The target is thioredoxin from Bacillota, a small protein that reduces disulfide bonds in other proteins. The site lies beside its active-site cysteines, where an exposed tryptophan and hydrophobic loop residues adjoin a helix bearing charged side chains.

Target sequence: MSELIQEIIGEEEFNNALSGDMPVVVDFWATWCGPCRMQAPILEEFAKEAQGKAKVVKVDVDENEAIAAKYNIMSIPTLMVFKNGESAEKSVGLTSAAKLSEMVLKHV

Starting antibody Fv: VH: QVQLVQSGAEVKKPGSSVKVSCKASGGTYSAYIISWVRQAPGQGLEWMGSINNYNGITNYAQKFQGRVTITADESTSTAYMELSSLRSEDTAVYYCARVHIGRFEHWGQGTLVTVSS VL: DIQMTQSPSSVSASVGDRVTITCRASQGVDYLLNWYQQKPGKAPKLLIYAAGFLYSGVPSRFSGSGSGTDFTLTISSLQPEDFATYYCQQYQSGTTFGQGTKVEIK

Here is the predicted structure of the unmutated complex.
């Protein structure tokens, strides 16, 4: 429920979120996913630290089946970093704060 | 509601090829990942491979690599599985299924392919 | 390849019995395991996903548990419509089905 992290509903909103020149972190998750709940506080802290440098969004895979299929999301959590609308980094499974920062700072 | 409708049963000779179709219908074109699973008579389920209809990327089980080709036609909402160099042990029911996060949620009715001389 | 081994291969049971089917993975698959029911001449139906979650419309007498390498499907009180073959399936690396467990009338 963070004001810093947008929850995506549908492809139009997703594509709009990817626009611009900042890198965009996308968290693919679902309510039934235990490790996804562990990922959430890491994302919240990153979003605070990265204001003005990177954007963070969440995609519930059960509410956004088309987006999940488009990026071949087979297990969750999965984090992706987009730059200029294109996939640049991908991490499958619980992603540490250190790895998340490393993945994103490459594209700032 | 998504329905997956497969082409009809086929009888083939050893050494030939078969191509089975799987058409998504009954609403929207939403079959973005289609997998193929076969089942020989009295046997279990065997995954063959998948295609992501959105970008055309395929993955194949190692057992079928080199003999199976999975394709899709976005304009007709149809996926295809072609199996070449058929042998008698390829006699099976071939299913397509829509996959969501590893879950095979919707299945076609199955297509019996019989390979006999 | 991750091998999936089900036990038992078959079980004879009566209506009302508690039935337990196990599935063992050759490598850890975390929670990435599903269960399916298949009746003769029919396509499989998804029952349980992510090790323990009931798929929409599945009766609550079905339950799943486990993580890592050892998983269990339980039918708490067997009904006439539950006589079928049950398959586990992992999706941690590729996709592999177990060999199946047939539940038959005693």
């Amino acid at each position: 429920m963070s004001e810093l992290i947008q929850e995506i509903i549908g492809e139009e909103e997703f594509n709009n979120a990817l626009s611009g020149d900042m890198p965009v972190v996308v968290d693919f998750w679902a309510t039934w996913c235990g490790p996804c709940r562990m990922q959430a506080p890491i994302l919240e802290e990153f979003a605070k630290e990265a204001q003005g440098k990177a954007k963070v969004v969440k995609v519930d895979v059960d509410e956004n089946e088309a987006i999940a299929a488009k990026y071949n999301i087979m297990s969750i959590p999965t984090l992706m970093v987009f730059k200029n609308g294109e996939s640049a980094e991908k991490s499958v499974g619980l992603t540490s704060a250190a790895k998340l920062s490393e993945m994103v700072l490459k594209h700032v | 509601q998504v329905q997956l409708v497969q082409s009809g049963a086929e009888v083939k000779k050893p050494g030939s090829s078969v191509k089975v179709s799987c058409k998504a219908s009954g609403g929207t074109y939403s079959a973005y990942i289609i997998s193929w699973v076969r089942q020989a008579p009295g046997q279990g389920l065997e995954w063959m491979g998948s295609i992501n209809n959105y970008n055309g990327i395929t993955n194949y089980a190692q057992k079928f690599q080199g003999r199976v080709t999975i394709t899709a036609d976005e304009s007709t909402s149809t996926a295809y599985m072609e199996l070449s160099s058929l042998r008698s042990e390829d006699t099976a029911v071939y299913y397509c299924a829509r996959v969501h996060i590893g879950r095979f949620e919707h299945w076609g009715q199955g297509t019996l392919v019989t390979v006999s001389s | 390849d991750i091998q999936m081994t089900q036990s038992p291969s078959s079980v004879s049971a009566s209506v009302g019995d508690r039935v337990t089917i196990t599935c063992r993975a050759s490598q850890g698959v975390d929670y990435l395991l599903n269960w399916y029911q298949q009746k003769p001449g029919k396509a499989p139906k998804l029952l349980i996903y992510a090790a323990g979650f009931l798929y929409s419309g599945v009766p609550s007498r079905f339950s799943g548990s486990g993580s890592g390498t050892d998983f269990t499907l339980t039918i708490s009180s067997l009904q006439p419509e539950d006589f079928a073959t049950y398959y586990c399936q992992q999706y941690q690396s590729g996709t592999t089905f177990g060999q199946g467990t047939k539940v038959e009338i005693k």

Binder residues carry the prefix HC (heavy chain) or LC (light chain) and are numbered sequentially along each chain; unprefixed residues belong to the target. Nothing here is measured: every structure and every effect on binding is a prediction.

At the start, LC Y31, LC Y49, LC A50 and LC F53 gather around W32. From the third heavy-chain loop, CDR-H3, HC I101 packs against W32, V61 and I73, while HC R98, HC H100 and HC R103 engage the acidic pair D62 and E65. Each design is compared with the parent sequence, the best one found up to that point.

Predicted binding after HC Y32I + HC Y54W + LC Y49A deteriorates. Tryptophan at HC 54 still rests on K70 but lacks the tyrosine's hydrogen bond to E11. Alanine at LC 49 cannot reach W32, and HC 32 gives up a marginal touch on A69. New contacts with N72, S75 and I76 apparently do not compensate, though no single edit can be blamed.

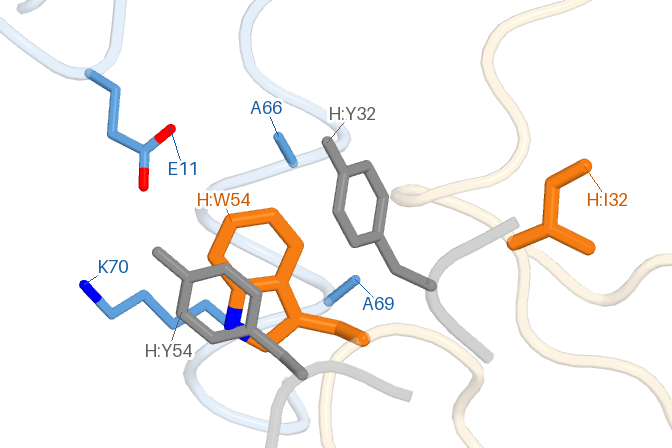
HC Y54W and HC Y32I near E11, A66, A69 and K70, with old side chains in gray, new ones in orange and target residues in blue. These views use one predicted model apiece and draw its polar contacts as dashes; the description keeps to bonds found in a majority of the models.

With HC H100Y + LC Y31L + LC F53G, the modelled hold on the target loosens sharply. No reliable bound arrangement emerges, so only the old contacts can be read. The histidine hydrogen-bonds to D62 and the V61 backbone, and both light-chain rings lie against W32. Disturbing both regions together is probably too much.

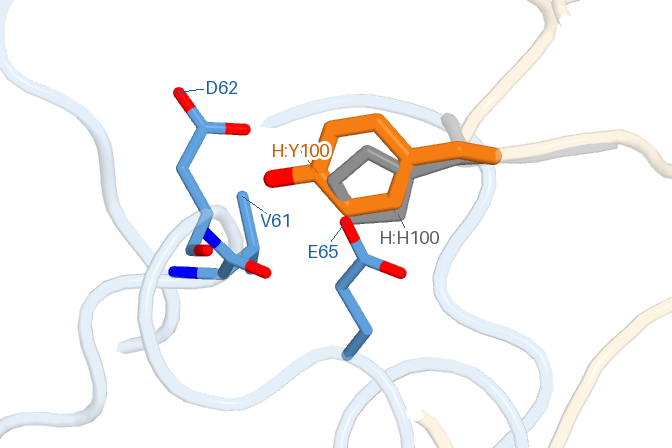
HC H100Y, laid onto the earlier design's pose, with V61, D62 and E65.

The model estimates that HC S30D + HC I101L boosts binding. Leucine keeps W32 and V61 and exchanges I73 for M74 and I76, while LC Y91 also settles against M74. HC 30 has no lasting contact before or after. A different fit in the hydrophobic patch is a plausible cause, although the edits are not separated. Both enter the parent sequence.

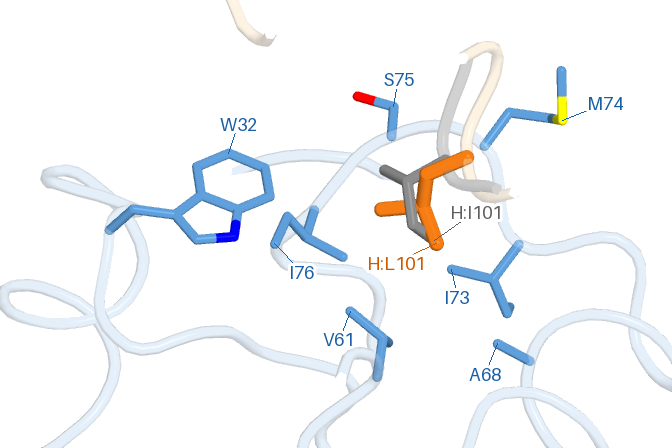
HC I101L among W32, V61, I73, M74 and I76.

The design with HC N52T + HC N55Y is predicted to bind more loosely. In CDR-H2, the asparagine's hydrogen bond to the A69 backbone gives way to threonine packing on N72, and the new tyrosine leans on K70. The HC Y54 bond to E11 and the HC R98 salt bridge to E65 also disappear. The added packing seems a poor exchange for these polar links.

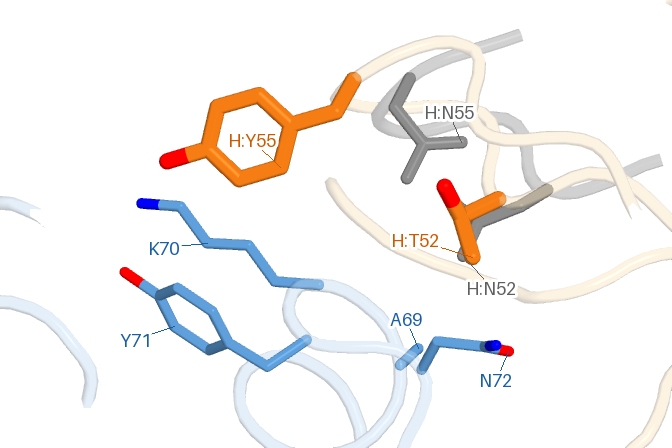
HC N52T and HC N55Y beside A69, K70 and N72.

Given HC Y54F + HC L101V, the binder is expected to bind about as before. Phenylalanine loses the E11 hydrogen bond and the A66 contact but stays on A69 and K70. The smaller valine retains V61 and M74 while releasing W32 and I76. Neither the hydroxyl nor the longer aliphatic chain appears essential here. The parent sequence is retained.

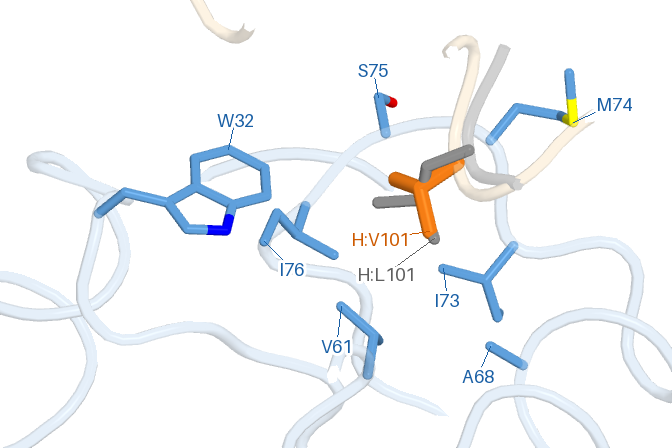
HC L101V with W32, V61, M74 and I76.

Computed binding after LC Y49D deteriorates severely, and the model cannot place the binder with confidence. This framework tyrosine packs against W32. Aspartate removes the ring and puts a charge beside a largely nonpolar indole, where shedding water would be costly. Since the edit stands alone, it shows that a position outside the CDR loops can matter greatly.

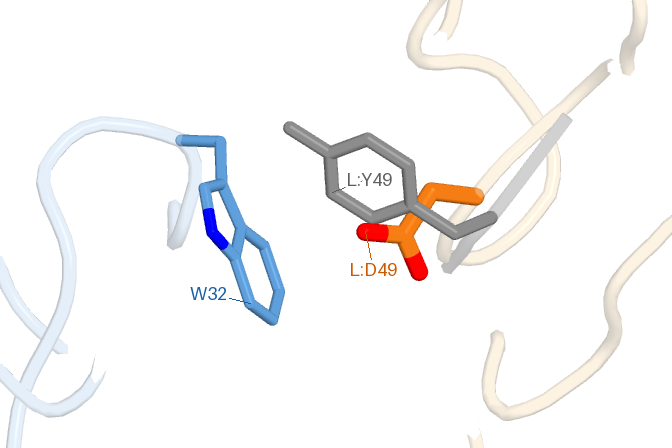
LC Y49D, laid onto the earlier design's pose, next to W32.

With HC L101F + HC G102P + LC Y49S, the predicted hold loosens drastically, again without a dependable model of the complex. Phenylalanine may crowd the patch that leucine occupies, proline restricts the backbone where glycine skims M74, and serine takes a ring away from W32. Any of these could contribute.

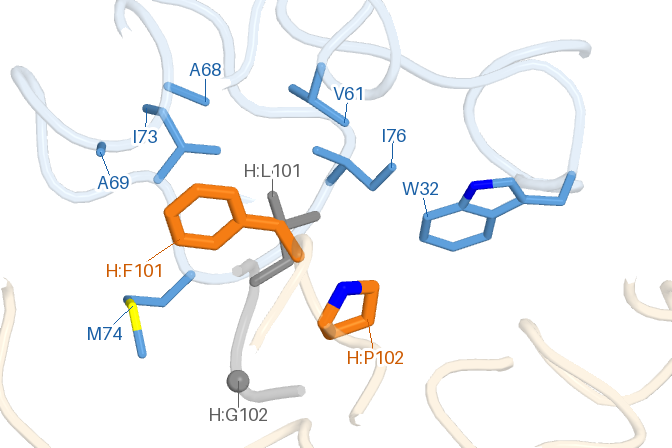
HC L101F and HC G102P near W32, V61, M74 and I76.

By the model's estimate, HC R98Q + LC Y49L diminishes binding. Neutral glutamine only grazes E65, where arginine forms a salt bridge. Leucine keeps contact with W32, though it lacks a flat aromatic face. The E11 hydrogen bond and the contact of HC L101 with M74 also lapse, so the cost cannot be assigned to the lost charge alone.

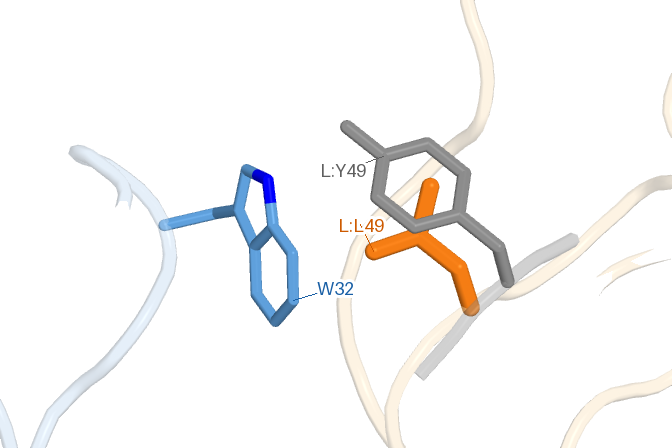
LC Y49L beside W32.

The LC Y91W design is predicted to bind more tightly. In CDR-L3, tyrosine lies against M74, whereas tryptophan joins the group around W32. LC Y31 gains P35 but loses its hydrogen bond to the I76 backbone, and contacts with E11 and S75 go too. The broader ring against the target's indole appears to outweigh these losses, and the edit is carried forward.

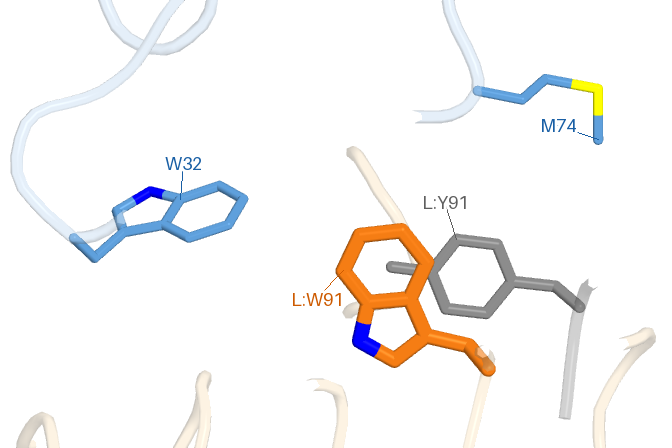
LC Y91W with W32 and M74.

Once HC V99L + HC L101I is adopted, the binder is expected to grip more firmly. Leucine at HC 99 just reaches M74, and the restored isoleucine trades M74 for I73 while keeping W32 and V61. HC I33 gains A69 and LC W91 gains S75. The better isomer at HC 101 may therefore depend on its neighbours. This design becomes the parent sequence.

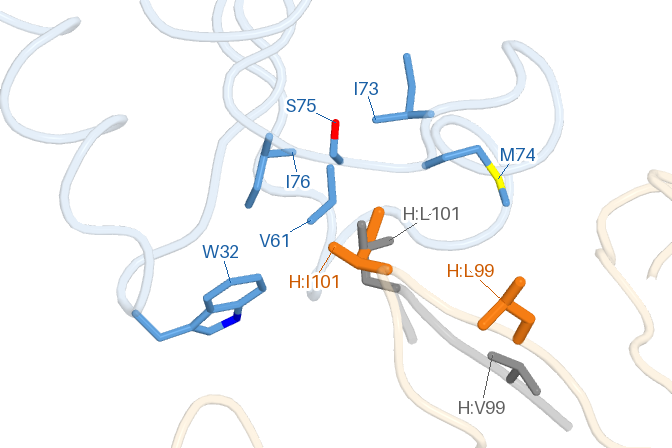
HC L101I and HC V99L near W32, V61, I73 and M74.

Predicted binding after HC H100G deteriorates greatly. Histidine packs against V61 and E65 and hydrogen-bonds to both D62 and the V61 backbone; glycine does none of this and may also make the loop more mobile. Gains elsewhere by HC Y54 and LC Y31 do not make up the difference, which suggests that the histidine is an anchor.

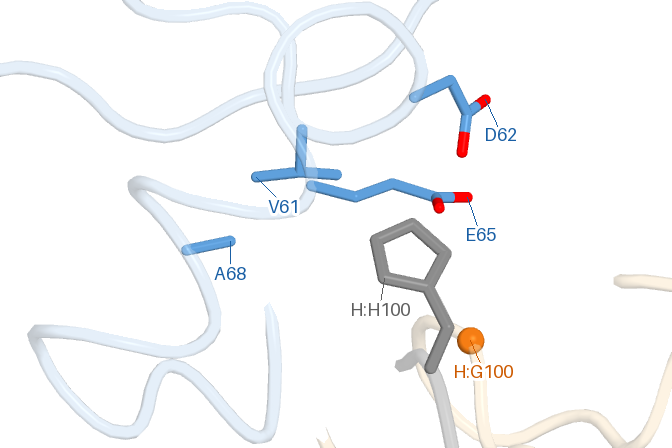
HC H100G with V61, D62 and E65.

With HC A31Y + HC I101V + HC G102Y, the computed hold loosens markedly. Yet tyrosine at HC 31 adds E11 and K70, valine exchanges I73 for S75 and I76, and tyrosine at HC 102 packs on W32 and S75 and bonds to the I76 backbone. Meanwhile LC W91 loses both W32 and S75. One reading is that the new CDR-H3 ring displaces a more valuable one.

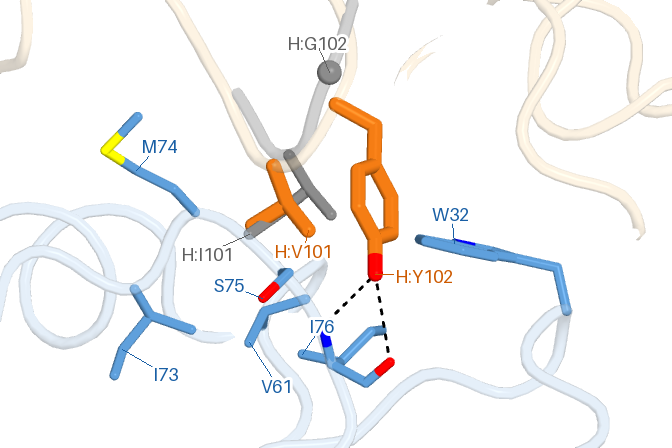
HC I101V and HC G102Y among W32, V61, I73, S75 and I76.

The model estimates that HC R103Y weakens binding. Arginine forms a salt bridge with D62, while tyrosine merely brushes D62 and W32. HC H100 also loses its bond to the V61 backbone. The positive side chain thus seems both to complement the aspartate and to help seat the loop.

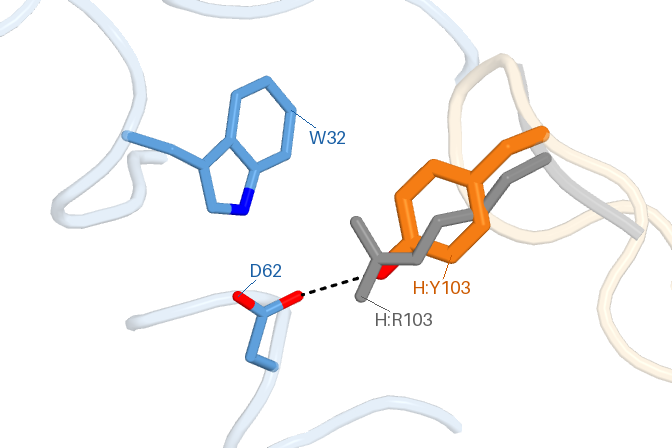
HC R103Y beside W32 and D62.

The design with HC R98Y + LC Y31V is predicted to bind much like the parent sequence, which stays in place. The salt bridge from HC 98 to E65 vanishes, and valine at LC 31 loses P35 and scarcely meets W32. The contacts do not explain why these losses cost so little.

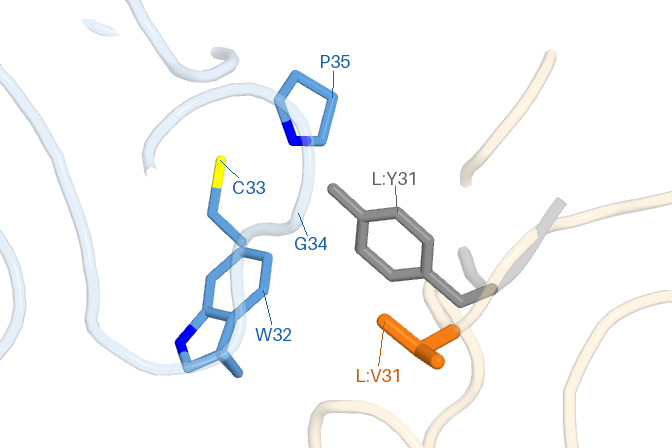
LC Y31V near W32, C33 and P35.

Given HC Y54R + HC L99F, the binder is expected to bind far more loosely. Arginine still packs on K70 but brings like charges together. Phenylalanine makes fuller contact with M74 than leucine does, possibly at the price of crowding CDR-H3. Repulsion is a reasonable suspect, but the pair leaves the cause open.

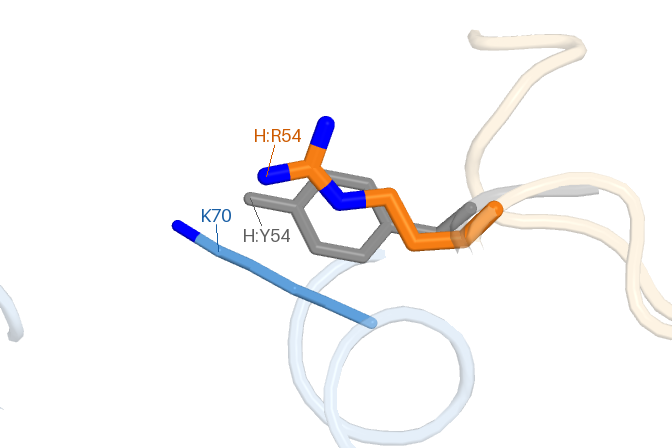
HC Y54R next to K70.

Modelled binding after LC F53K + LC W91Y deteriorates steeply. Lysine still lies against W32 but offers a flexible, charged chain in place of a ring. Tyrosine at LC 91 leaves W32 and S75 and only skims M74, and HC H100 loses its backbone hydrogen bond. The result fits a preference for aromatic company around W32.

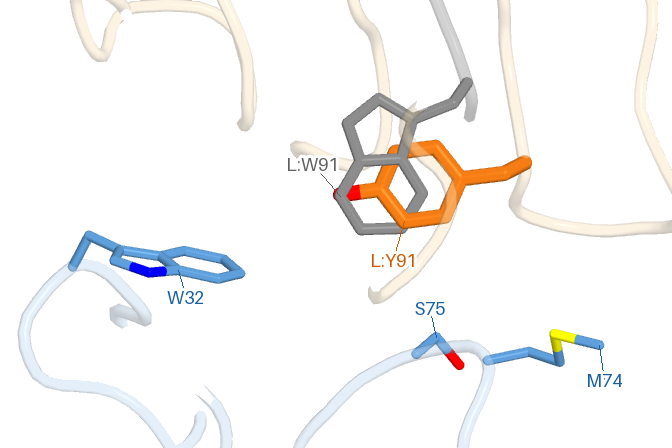
LC W91Y with W32, M74 and S75.

With HC Y29S + HC I57V + HC E105R, the predicted hold tightens. Glutamate at HC 105 sits close to the like-charged E65, and arginine turns that encounter into a salt bridge. Serine at HC 29 gains A66, while HC 57 remains marginal to N72. HC D30 now pairs with K70, despite nearing E11. The charge reversal is the most evident explanation, though it is not isolated. All three edits are kept.

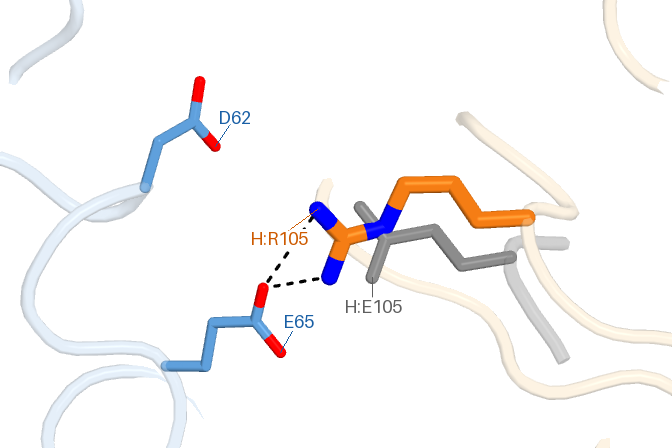
HC E105R beside D62 and E65.

The model estimates that HC I33G + HC R105T greatly diminishes binding. Glycine abandons the isoleucine's packing on M74, threonine cannot maintain the salt bridge to E65, and LC W91 slips off S75. A hydrophobic contact and a charge pair go together, so their shares are unknown.

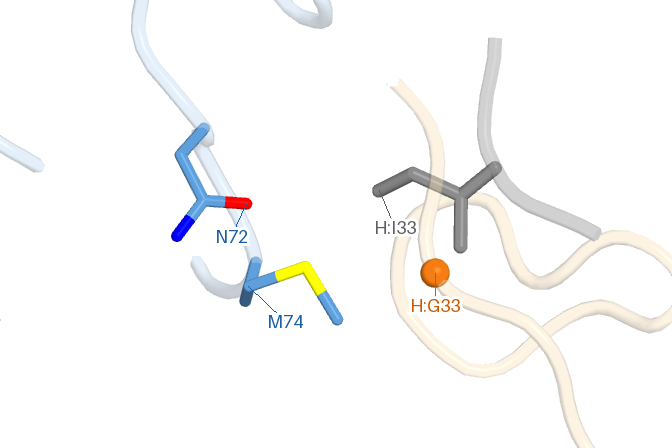
HC I33G near N72 and M74.

The best design overall carries HC Y29S + HC S30D + HC I57V + HC V99L + HC E105R + LC Y91W, with HC 101 back at isoleucine. It is predicted to bind far better than the starting antibody, through a confidently modelled interface.

Final sequence: VH: QVQLVQSGAEVKKPGSSVKVSCKASGGTSDAYIISWVRQAPGQGLEWMGSINNYNGVTNYAQKFQGRVTITADESTSTAYMELSSLRSEDTAVYYCARLHIGRFRHWGQGTLVTVSS VL: DIQMTQSPSSVSASVGDRVTITCRASQGVDYLLNWYQQKPGKAPKLLIYAAGFLYSGVPSRFSGSGSGTDFTLTISSLQPEDFATYYCQQWQSGTTFGQGTKVEIK

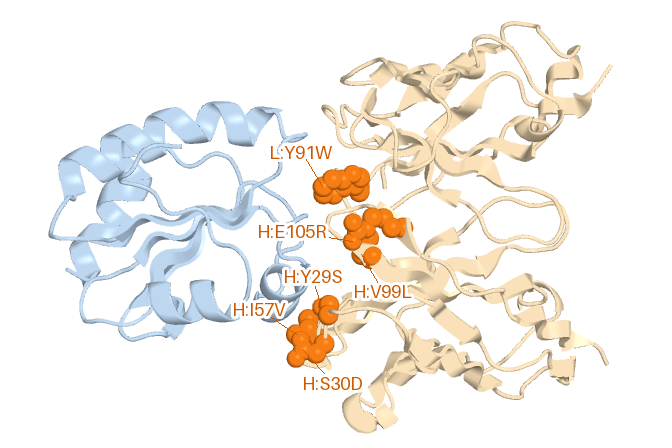
The whole final complex, with the target in pale blue, the binder in pale orange and side chains that differ from the start as orange spheres.

The predictions favor, first, an aromatic surround for W32: tyrosine at LC 49 and tryptophan at LC 91, each supported by a single edit, with LC F53 as a likely partner. The adjoining patch of V61, I73, M74 and I76 suits a branched aliphatic residue at HC 101, with HC I33 alongside on M74. The acidic edge calls for histidine at HC 100 and arginine at HC 103 toward D62, and probably arginine at HC 105 toward E65. HC R98, LC Y31 and the hydroxyl of HC Y54 appear more negotiable.

The same predictions argue against charged side chains at LC 49 or LC 53, and against stripping HC 100 to glycine. With less certainty, they disfavor like charges facing E65 or K70, replacing the backbone hydrogen bond of HC N52, and bulky or rigid residues at HC 102. Added contacts seem to help only when the aromatic group around W32 and the polar anchors near D62 stay in place.